Design review of a nanobody against a SpoIIAA-like protein

The target is a SpoIIAA-like protein from Celeribacter, or possibly one domain of it: MTVQTRIIDHGRLIFLRFTGVQTAASVETDIQNVRNLIGFRPDIPELVDLSDIIEDNIDYNGMRRLARIVNDQSLDSDFKKRIALYAPHESTFGSARMFSTLTELEEGNTVSQAFHTPEEALAWLGRPETRFEDLPDYDLIAAE

The starting nanobody, numbered sequentially along its chain: EVQLVESGGGLVQAGGSLRLSCVASGILDSNYINAWYRQPPGNERDWVATILVDVTDYADSVKGRFTVSRDNAKNTLYLQMNSLEPEDTATYYCWDKKNRIWGQGTLVTVSS

Backbone model:
């Protein structure tokens, strides 16, 4: 299993955690399935935990498709949807930054940003928590 | 096996410029990320710049002063560093995402 996804805090936050070896096809499928979550709305902000990725082999076309998918999911939002990418490892951080850049170039209703710490990511999302473990329902995600 | 070799580092006065090169022993595939990182003395490795095809991105601390580029015919990644500051002192590493390899690094020392 390469992704855990859940809407938490009474529909106020989507949490995703990618683990292991990731491919463009697997990430595309997992991201495409976000809109199929029970309770999904296009304006719910996302917190994406990339800390447990071992490696990925996603090329330019793969990143462009991912950027398009996230922008399509926010098309009906009344405001820009925020996606915070938690990428504490340097080899992952540059990829997260490039994804954010491509998402902005696609002219959508999504803004994303990469962060080295949970505190920074949560603060950017307007959250009062400083650790992911303090998020509502966080322990229920780990039961998967 | 593909290897990356950085060069162009050295001692430079604040305000000066350096151009770093990263030569790959094999083909650099422009459809995959190449990047520059740096490790200041006693600190963790920090991301500096990324290039993917012709899209570039930079750390806030170097934006406007550093330029990453790639010459596909020469399998070489470049980092042009202008308006250097003492805080830019670090060992600079290139990264090839496709092969998941780092270079050995080249030291840049910026004196005040």
């Amino acid at each position: 299993m390469t992704v855990q996804t859940r809407i938490i805090d009474h529909g106020r936050l989507i949490f995703l955690r990618f683990t292991g070896v990731q491919t463009a096809a697997s990430v595309e499928t997992d991201i495409q399935n976000v809109r199929n979550l029970i309770g999904f709305r296009p304006d719910i902000p996302e917190l994406v935990d990339l800390s447990d990725i071992i490696e990925d082999n996603i090329d330019y076309n793969g990143m462009r498709r991912l950027a398009r998918i996230v922008n399509d999911q926010s098309l009906d939002s009344d405001f820009k949807k925020r996606i915070a990418l938690y990428a504490p490892h340097e080899s992952t951080f540059g990829s997260a930054r490039m994804f954010s850049t491509l998402t902005e170039l696609e002219e959508g209703n999504t803004v994303s940003q990469a962060f080295h710490t949970p505190e920074e990511a949560l603060a950017w999302l307007g959250r009062p928590e400083t650790r992911f473990e303090d998020l509502p329902d966080y322990d229920l995600i780990a039961a998967e | 096996e593909v290897q990356l070799v950085e060069s162009g580092g050295g001692l430079v006065q604040a305000g000066g410029s350096l151009r770093l090169s990263c030569v790959a022993s094999g083909i650099l595939d422009s459809n995959y990320i190449n990047a520059w990182y740096r490790q200041p003395p006693g600190n963790e490795r920090d991301w500096v710049a990324t290039i993917l095809v012709d899209v570039t991105d930079y750390a806030d601390s170097v934006k406007g002063r550093f330029t990453v580029s790639r010459d596909n015919a020469k399998n070489t990644l470049y980092l042009q560093m202008n308006s250097l500051e003492p805080e830019d002192t670090a060992t600079y590493y290139c990264w090839d995402k496709k092969n998941r390899i780092w270079g050995q690094g080249t030291l840049v020392t910026v004196s005040s």

All structures and binding effects described here are model predictions, not experimental findings.

The first round puts leucine in place of Asp57 in the binder's CDR2, where the aspartate forms a salt bridge with target Arg97 and a hydrogen bond to target Thr101. The change is predicted to impair binding severely, and the starting design remains the parent. The model can no longer place the nanobody with confidence. A branched hydrocarbon probably fits poorly beside these polar side chains, though this round cannot separate that cost from the loss of the aspartate.

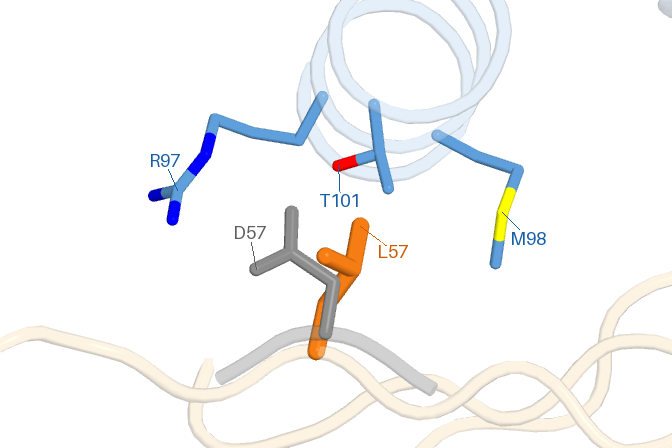
Leucine in place of binder Asp57, with the old side chain gray, the new one orange, and target Arg97, Met98 and Thr101 blue. These views use one predicted model apiece and draw its polar contacts as dashes; the text follows the consensus of the predictions, so the two can differ.

The second round puts asparagine in place of both Tyr32 in CDR1 and Lys97 in CDR3. The tyrosine rests against target Asn57, Ile58 and Asp59, while the lysine pairs with target Asp56 and hydrogen-bonds to target Ser95 and the Ile58 backbone. The variant scores below the parent and is dropped. Binder Asn32 only grazes target Ile58 and Asp59, and binder Asn97 bonds to the side chain and backbone of target Asp56. Thinner packing at position 32 may contribute, but neither change is isolated.

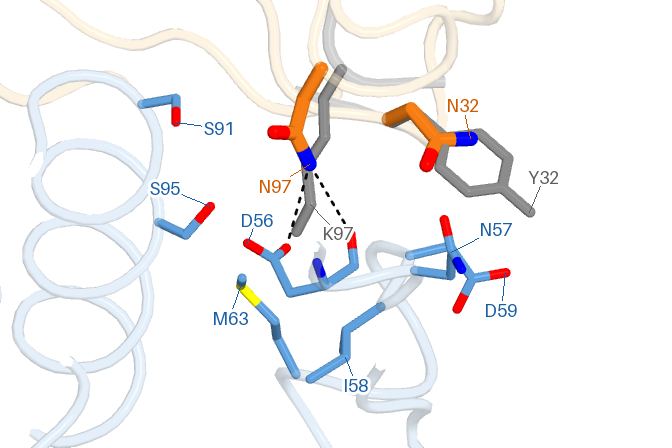
Asparagine in place of binder Tyr32 and Lys97, near target Asp56 to Asp59 and Ser95.

The third round tries leucine in place of binder Lys97, the partner of target Asp56, Ile58 and Ser95. By the model, this design is far less likely to bind, so the parent stands. No reliable binding arrangement emerges, plausibly because leucine offers these polar groups neither charge nor hydrogen bonds.

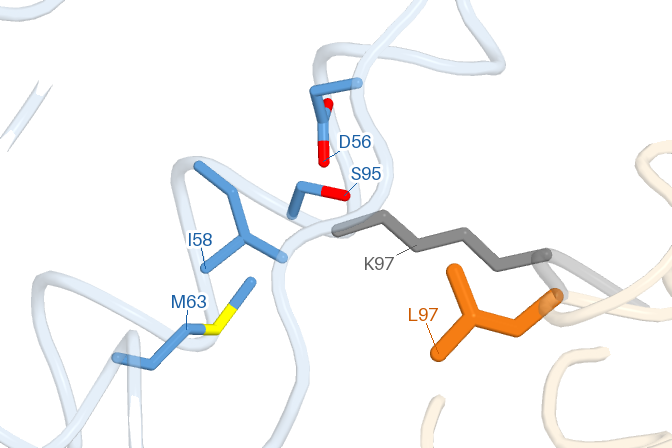
Leucine in place of binder Lys97, overlaid on the parent's pose beside target Asp56, Ile58, Met63 and Ser95.

The fourth round introduces lysine in place of Val53, a CDR2 residue lying against target Tyr60. This is predicted to improve binding, and the variant becomes the parent. The lysine touches the same tyrosine, so the contacts do not explain the gain. Its long chain may cover the ring better, or its charge may suit an acidic target.

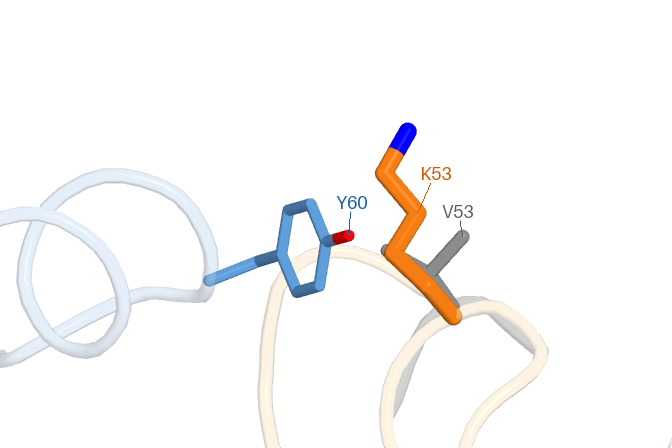
Lysine in place of binder Val53, beside target Tyr60.

The fifth round combines aspartate in place of Asn31, methionine in place of Tyr32 and histidine in place of Asn34, all in CDR1, with serine in place of Tyr58 in CDR2. In this parent, binder Asn31 and Tyr58 bond through their backbones to target Tyr60 and Arg97, respectively. Binder Tyr32 touches target Asp59, and Asn34 has no steady partner. The combination scores above the parent and is carried forward. Both backbone bonds persist, the methionine meets target Asn57 and Asp59, and the histidine makes no lasting contact. Binder Lys97 loses its bond to target Ile58. Flexible methionine may fit the target loop better, but no single change can take the credit.

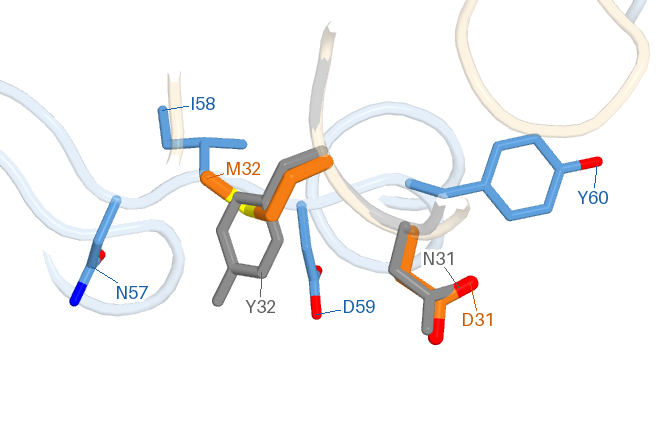
Methionine in place of binder Tyr32 and aspartate in place of Asn31, along target Asn57 to Tyr60.

The sixth round has isoleucine in place of binder Ser58, whose backbone bonds to target Arg97, and threonine in place of binder Lys97, which engages target Asp56 and Ser95. A weaker binder is expected, and neither change is kept. Both new residues merely brush those partners, and binder Arg100 loses its salt bridge to target Glu55. The lost polar contacts seem to outweigh new ones made by binder Met32, Tyr37 and Leu52.

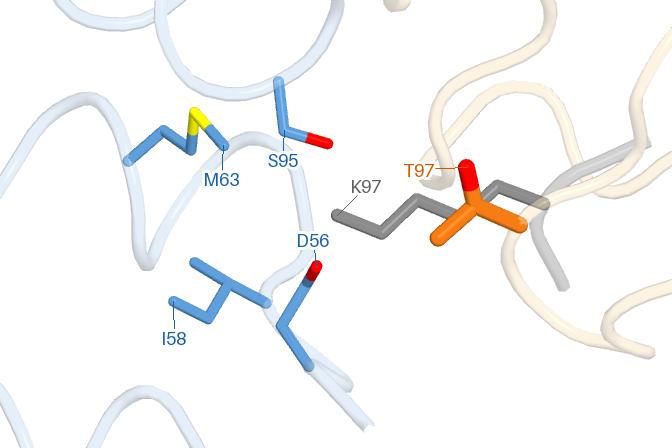
Threonine in place of binder Lys97, near target Asp56, Ile58, Met63 and Ser95.

The seventh round gives CDR1 alanine in place of Met32, which touches target Asn57 and Asp59, and threonine in place of Ile33, which touches target Ser95 and Met98. CDR2 receives threonine in place of Ile51, which grazes target Met98, and leucine in place of Asp57, the partner of target Arg97 and Thr101. The design scores far below the parent and is discarded. Its position on the target is uncertain. Leucine at 57 is damaging alone in the first round and may suffice here, although smaller CDR1 side chains could also cost packing.

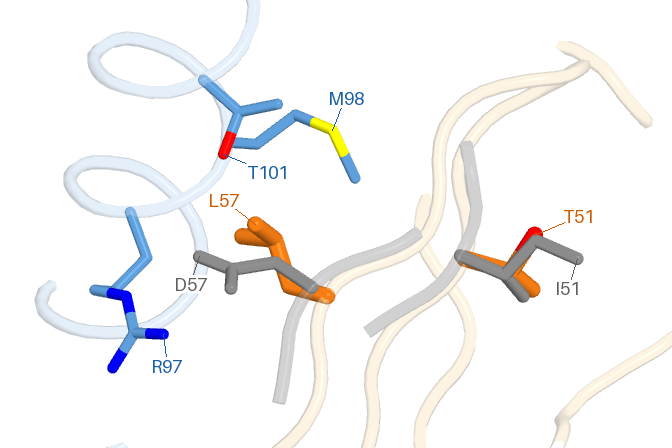
Leucine in place of binder Asp57 and threonine in place of Ile51, with target Arg97, Met98 and Thr101.

The eighth round gives the binder asparagine in place of Asp31, tyrosine in place of Met32, glycine in place of Lys53 and isoleucine in place of Val55. Positions 31 and 53 contact target Tyr60, Met32 meets target Asn57 and Asp59, and Val55 in CDR2 sits against target Met98, Leu102 and Leu105. Together the changes are predicted to impair binding greatly, and the parent stays. Positions 31, 32 and 55 keep their partners, but the glycine leaves target Tyr60 and binder Ile33 loses target Met98. That reduced packing is a plausible cause.

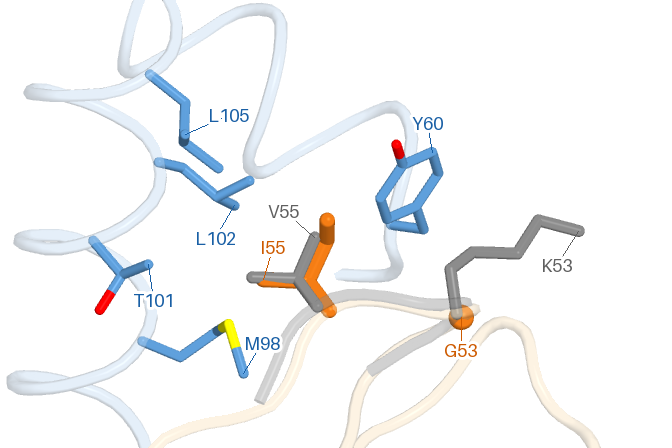
Isoleucine in place of binder Val55 and glycine in place of Lys53, near target Tyr60, Met98, Leu102 and Leu105.

The ninth round pairs alanine in place of binder Asp57 with asparagine in place of binder Lys97. The aspartate bonds to target Arg97 and Thr101, and the lysine to target Asp56 and Ser95. By the model, the result is more likely to bind, and it becomes the parent. The alanine makes only faint contact, while the asparagine hydrogen-bonds to the side chain and backbone of target Asp56. Binder Tyr37 gains bonds to the backbones of target Ser91 and Gly94, and binder Met32 reaches target Ile58. Binder Lys63 no longer sits near the like-charged target Arg97, though binder Arg100 loses its salt bridge to target Glu55. The pair may let the nanobody settle into a fit worth more than the salt bridges it gives up.

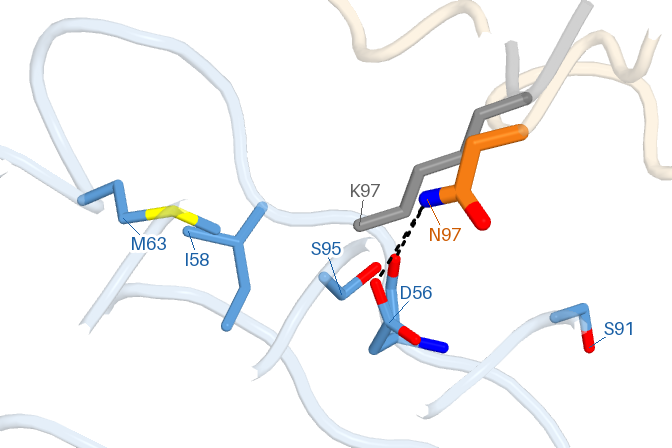
Asparagine in place of binder Lys97, near target Asp56, Ile58, Ser91 and Ser95.

The tenth round puts lysine in place of Leu52 in CDR2 and leucine in place of Arg100 in CDR3. Leu52 nestles among target Tyr60, Met63 and Met98, while Arg100 bonds to the backbone of target Ile54 and lies along target Glu55. This is expected to be a much weaker binder and is set aside. The model finds no dependable pose. A charge in a hydrophobic patch and a lost hydrogen bond donor are both plausible causes.

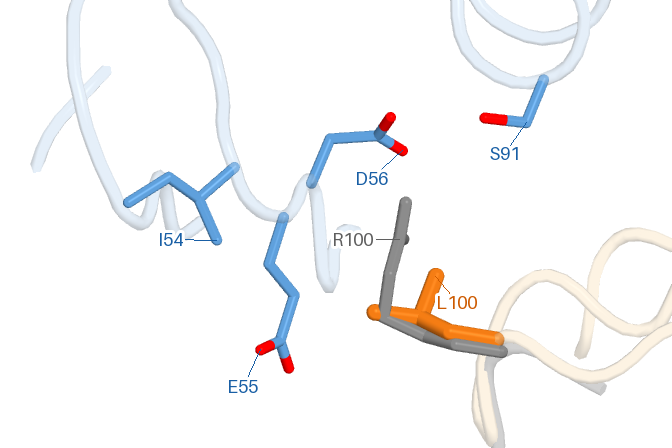
Leucine in place of binder Arg100, overlaid on the parent's pose near target Ile54, Glu55, Asp56 and Ser91.

In the eleventh round the binder takes histidine in place of Met32, serine in place of His34, glycine in place of Lys53 and lysine in place of Arg100. Met32 covers target Asn57 to Asp59, His34 has no steady partner, Lys53 meets target Tyr60, and Arg100 meets target Ile54 and Glu55. The variant scores below the parent, which is retained. The new lysine touches target Glu55 and bonds to target Asn57 and the Asp56 backbone. However, the histidine keeps only target Asp59 and the glycine hardly reaches target Tyr60, so lost packing is again a possible explanation.

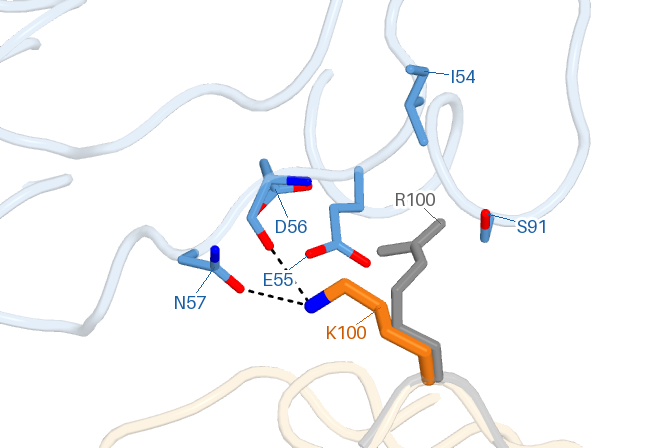
Lysine in place of binder Arg100, near target Ile54 to Asn57 and Ser91.

The twelfth round gives the binder glycine in place of Asp31, leucine in place of both Ile33 and Thr50, and lysine in place of Asn97. Asp31 shares a backbone bond with target Tyr60, and Ile33 touches target Met63, Ser95 and Met98. Thr50 in CDR2 touches target Met98, and Asn97 bonds to target Asp56. The set is predicted to impair binding and is not adopted. The glycine keeps the backbone bond, both leucines meet target Gly94 and Met98, and salt bridges to target Asp56 and Glu55 return. However, position 33 loses target Met63 and Ser95, and the contacts that binder Tyr37 and Met32 gain in the ninth round disappear. This again suggests that fit matters more than charge pairing.

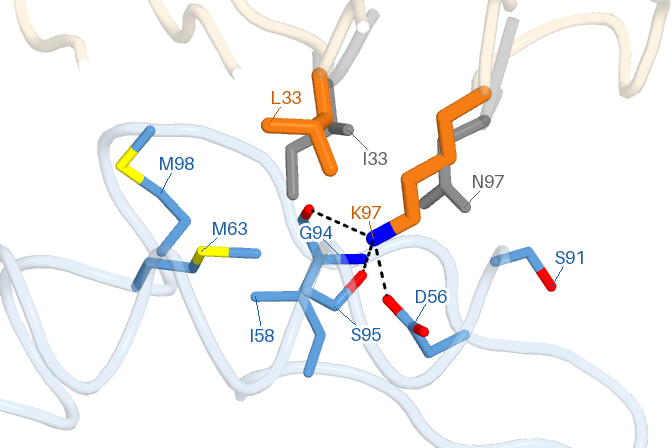
Lysine in place of binder Asn97 and leucine in place of Ile33, near target Asp56, Ile58, Met63, Gly94, Ser95 and Met98.

The thirteenth round tries alanine in place of binder Asp31, methionine in place of Lys53, and tyrosine in place of both Ile33 and Arg100. The first two positions contact target Tyr60, Ile33 sits among target Met63, Ser95 and Met98, and Arg100 meets target Ile54 and Glu55. The model rates the design far less likely to bind, leaving the parent unchanged. Contacts with target Tyr60 survive, and binder Tyr33 and Tyr100 bond to the backbones of target Ser91 and Asp56, respectively. But position 33 leaves both target methionines, and framework Arg45 loses a salt bridge to target Glu90. Tyrosine may be too bulky at 33, though the other changes could contribute.

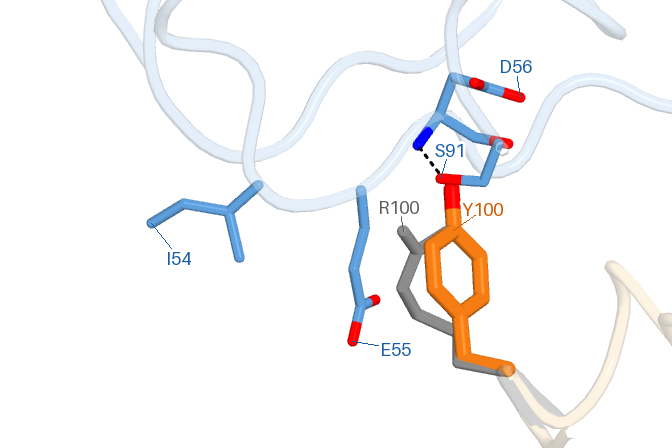
Tyrosine in place of binder Arg100, near target Ile54, Glu55, Asp56 and Ser91.

The fourteenth round puts serine in place of binder Asp31, the backbone partner of target Tyr60, and glutamate in place of binder Ala57, which skims target Arg97, Met98 and Thr101. It scores below the parent and is dropped. The serine keeps the backbone bond, and the glutamate forms a salt bridge with target Arg97 and bonds to target Thr101. Yet binder Ser58 loses its bond to target Arg97, binder Tyr37 loses its bond to target Ser91, and binder Lys63 again nears that arginine's like charge. The new salt bridge may cost more nearby than it supplies.

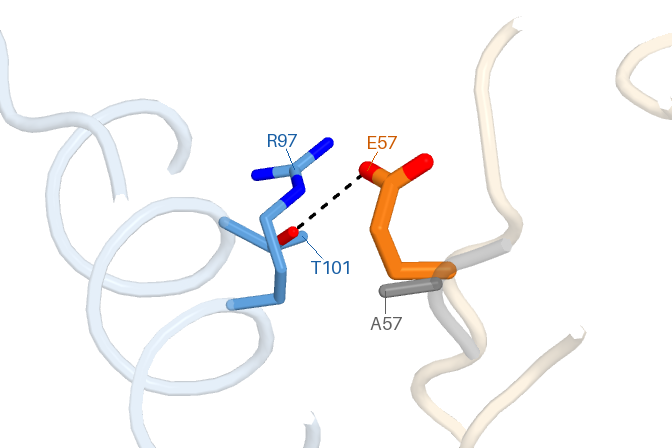
Glutamate in place of binder Ala57, beside target Arg97 and Thr101.

The fifteenth round combines proline in place of binder Ile33, which contacts target Met63, Ser95 and Met98, with glutamate in place of binder Ala57, lightly touching target Arg97, Met98 and Thr101. A much weaker binder is expected, and the parent holds. The glutamate makes the same contacts as in the previous round, while the proline only brushes target Ile58, Met63 and Ser95. The larger drop points toward the proline, which probably removes packing and constrains CDR1.

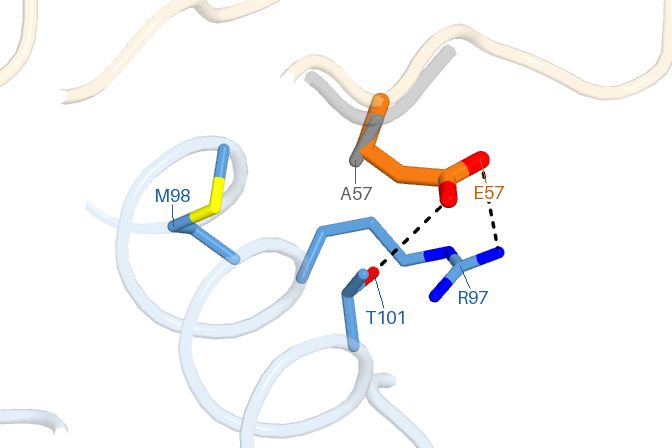
Glutamate in place of binder Ala57, beside target Arg97, Met98 and Thr101.

The best design comes from the ninth round and is expected to be a far stronger binder than the start, with a confidently predicted interface. It carries Asp31, Met32, His34, Lys53, Ala57, Ser58 and Asn97: EVQLVESGGGLVQAGGSLRLSCVASGILDSDMIHAWYRQPPGNERDWVATILKDVTASADSVKGRFTVSRDNAKNTLYLQMNSLEPEDTATYYCWDNKNRIWGQGTLVTVSS

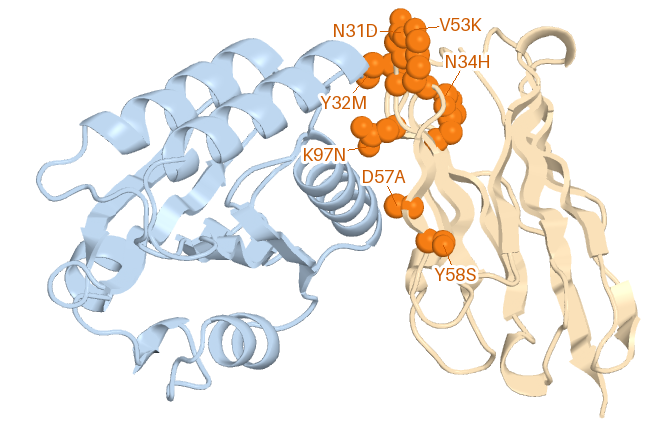
The final complex, with the target pale blue, the binder pale orange and side chains that differ from the start as orange spheres.

The predictions favor a hydrophobic center, with binder Ile33, Thr50, Leu52 and Val55 covering target Met98 and neighboring Tyr60, Met63, Leu102 and Leu105. Lysine outperforms valine at binder position 53 against target Tyr60, the only gain traced to a single change. Along the target's Ile54 to Asp59 loop, the favored binder has methionine at 32 for packing and hydrogen bond donors at 97 and 100. Small alanine at binder position 57 does well together with asparagine at 97. Binder positions 31 and 58 bond through their backbones, while Tyr37, Arg45, Trp47, Trp95 and Trp102 meet the target helix from Glu90 to Arg97 and remain untested.

The clearest thing to avoid is leucine at binder position 57 or 97. Designs that replace Ile33, or put lysine at 52, glycine at 53 or glutamate at 57, also score below their parents, though always alongside other changes. Overall, the predictions favor close packing and hydrogen bonds to the target's backbone over added salt bridges.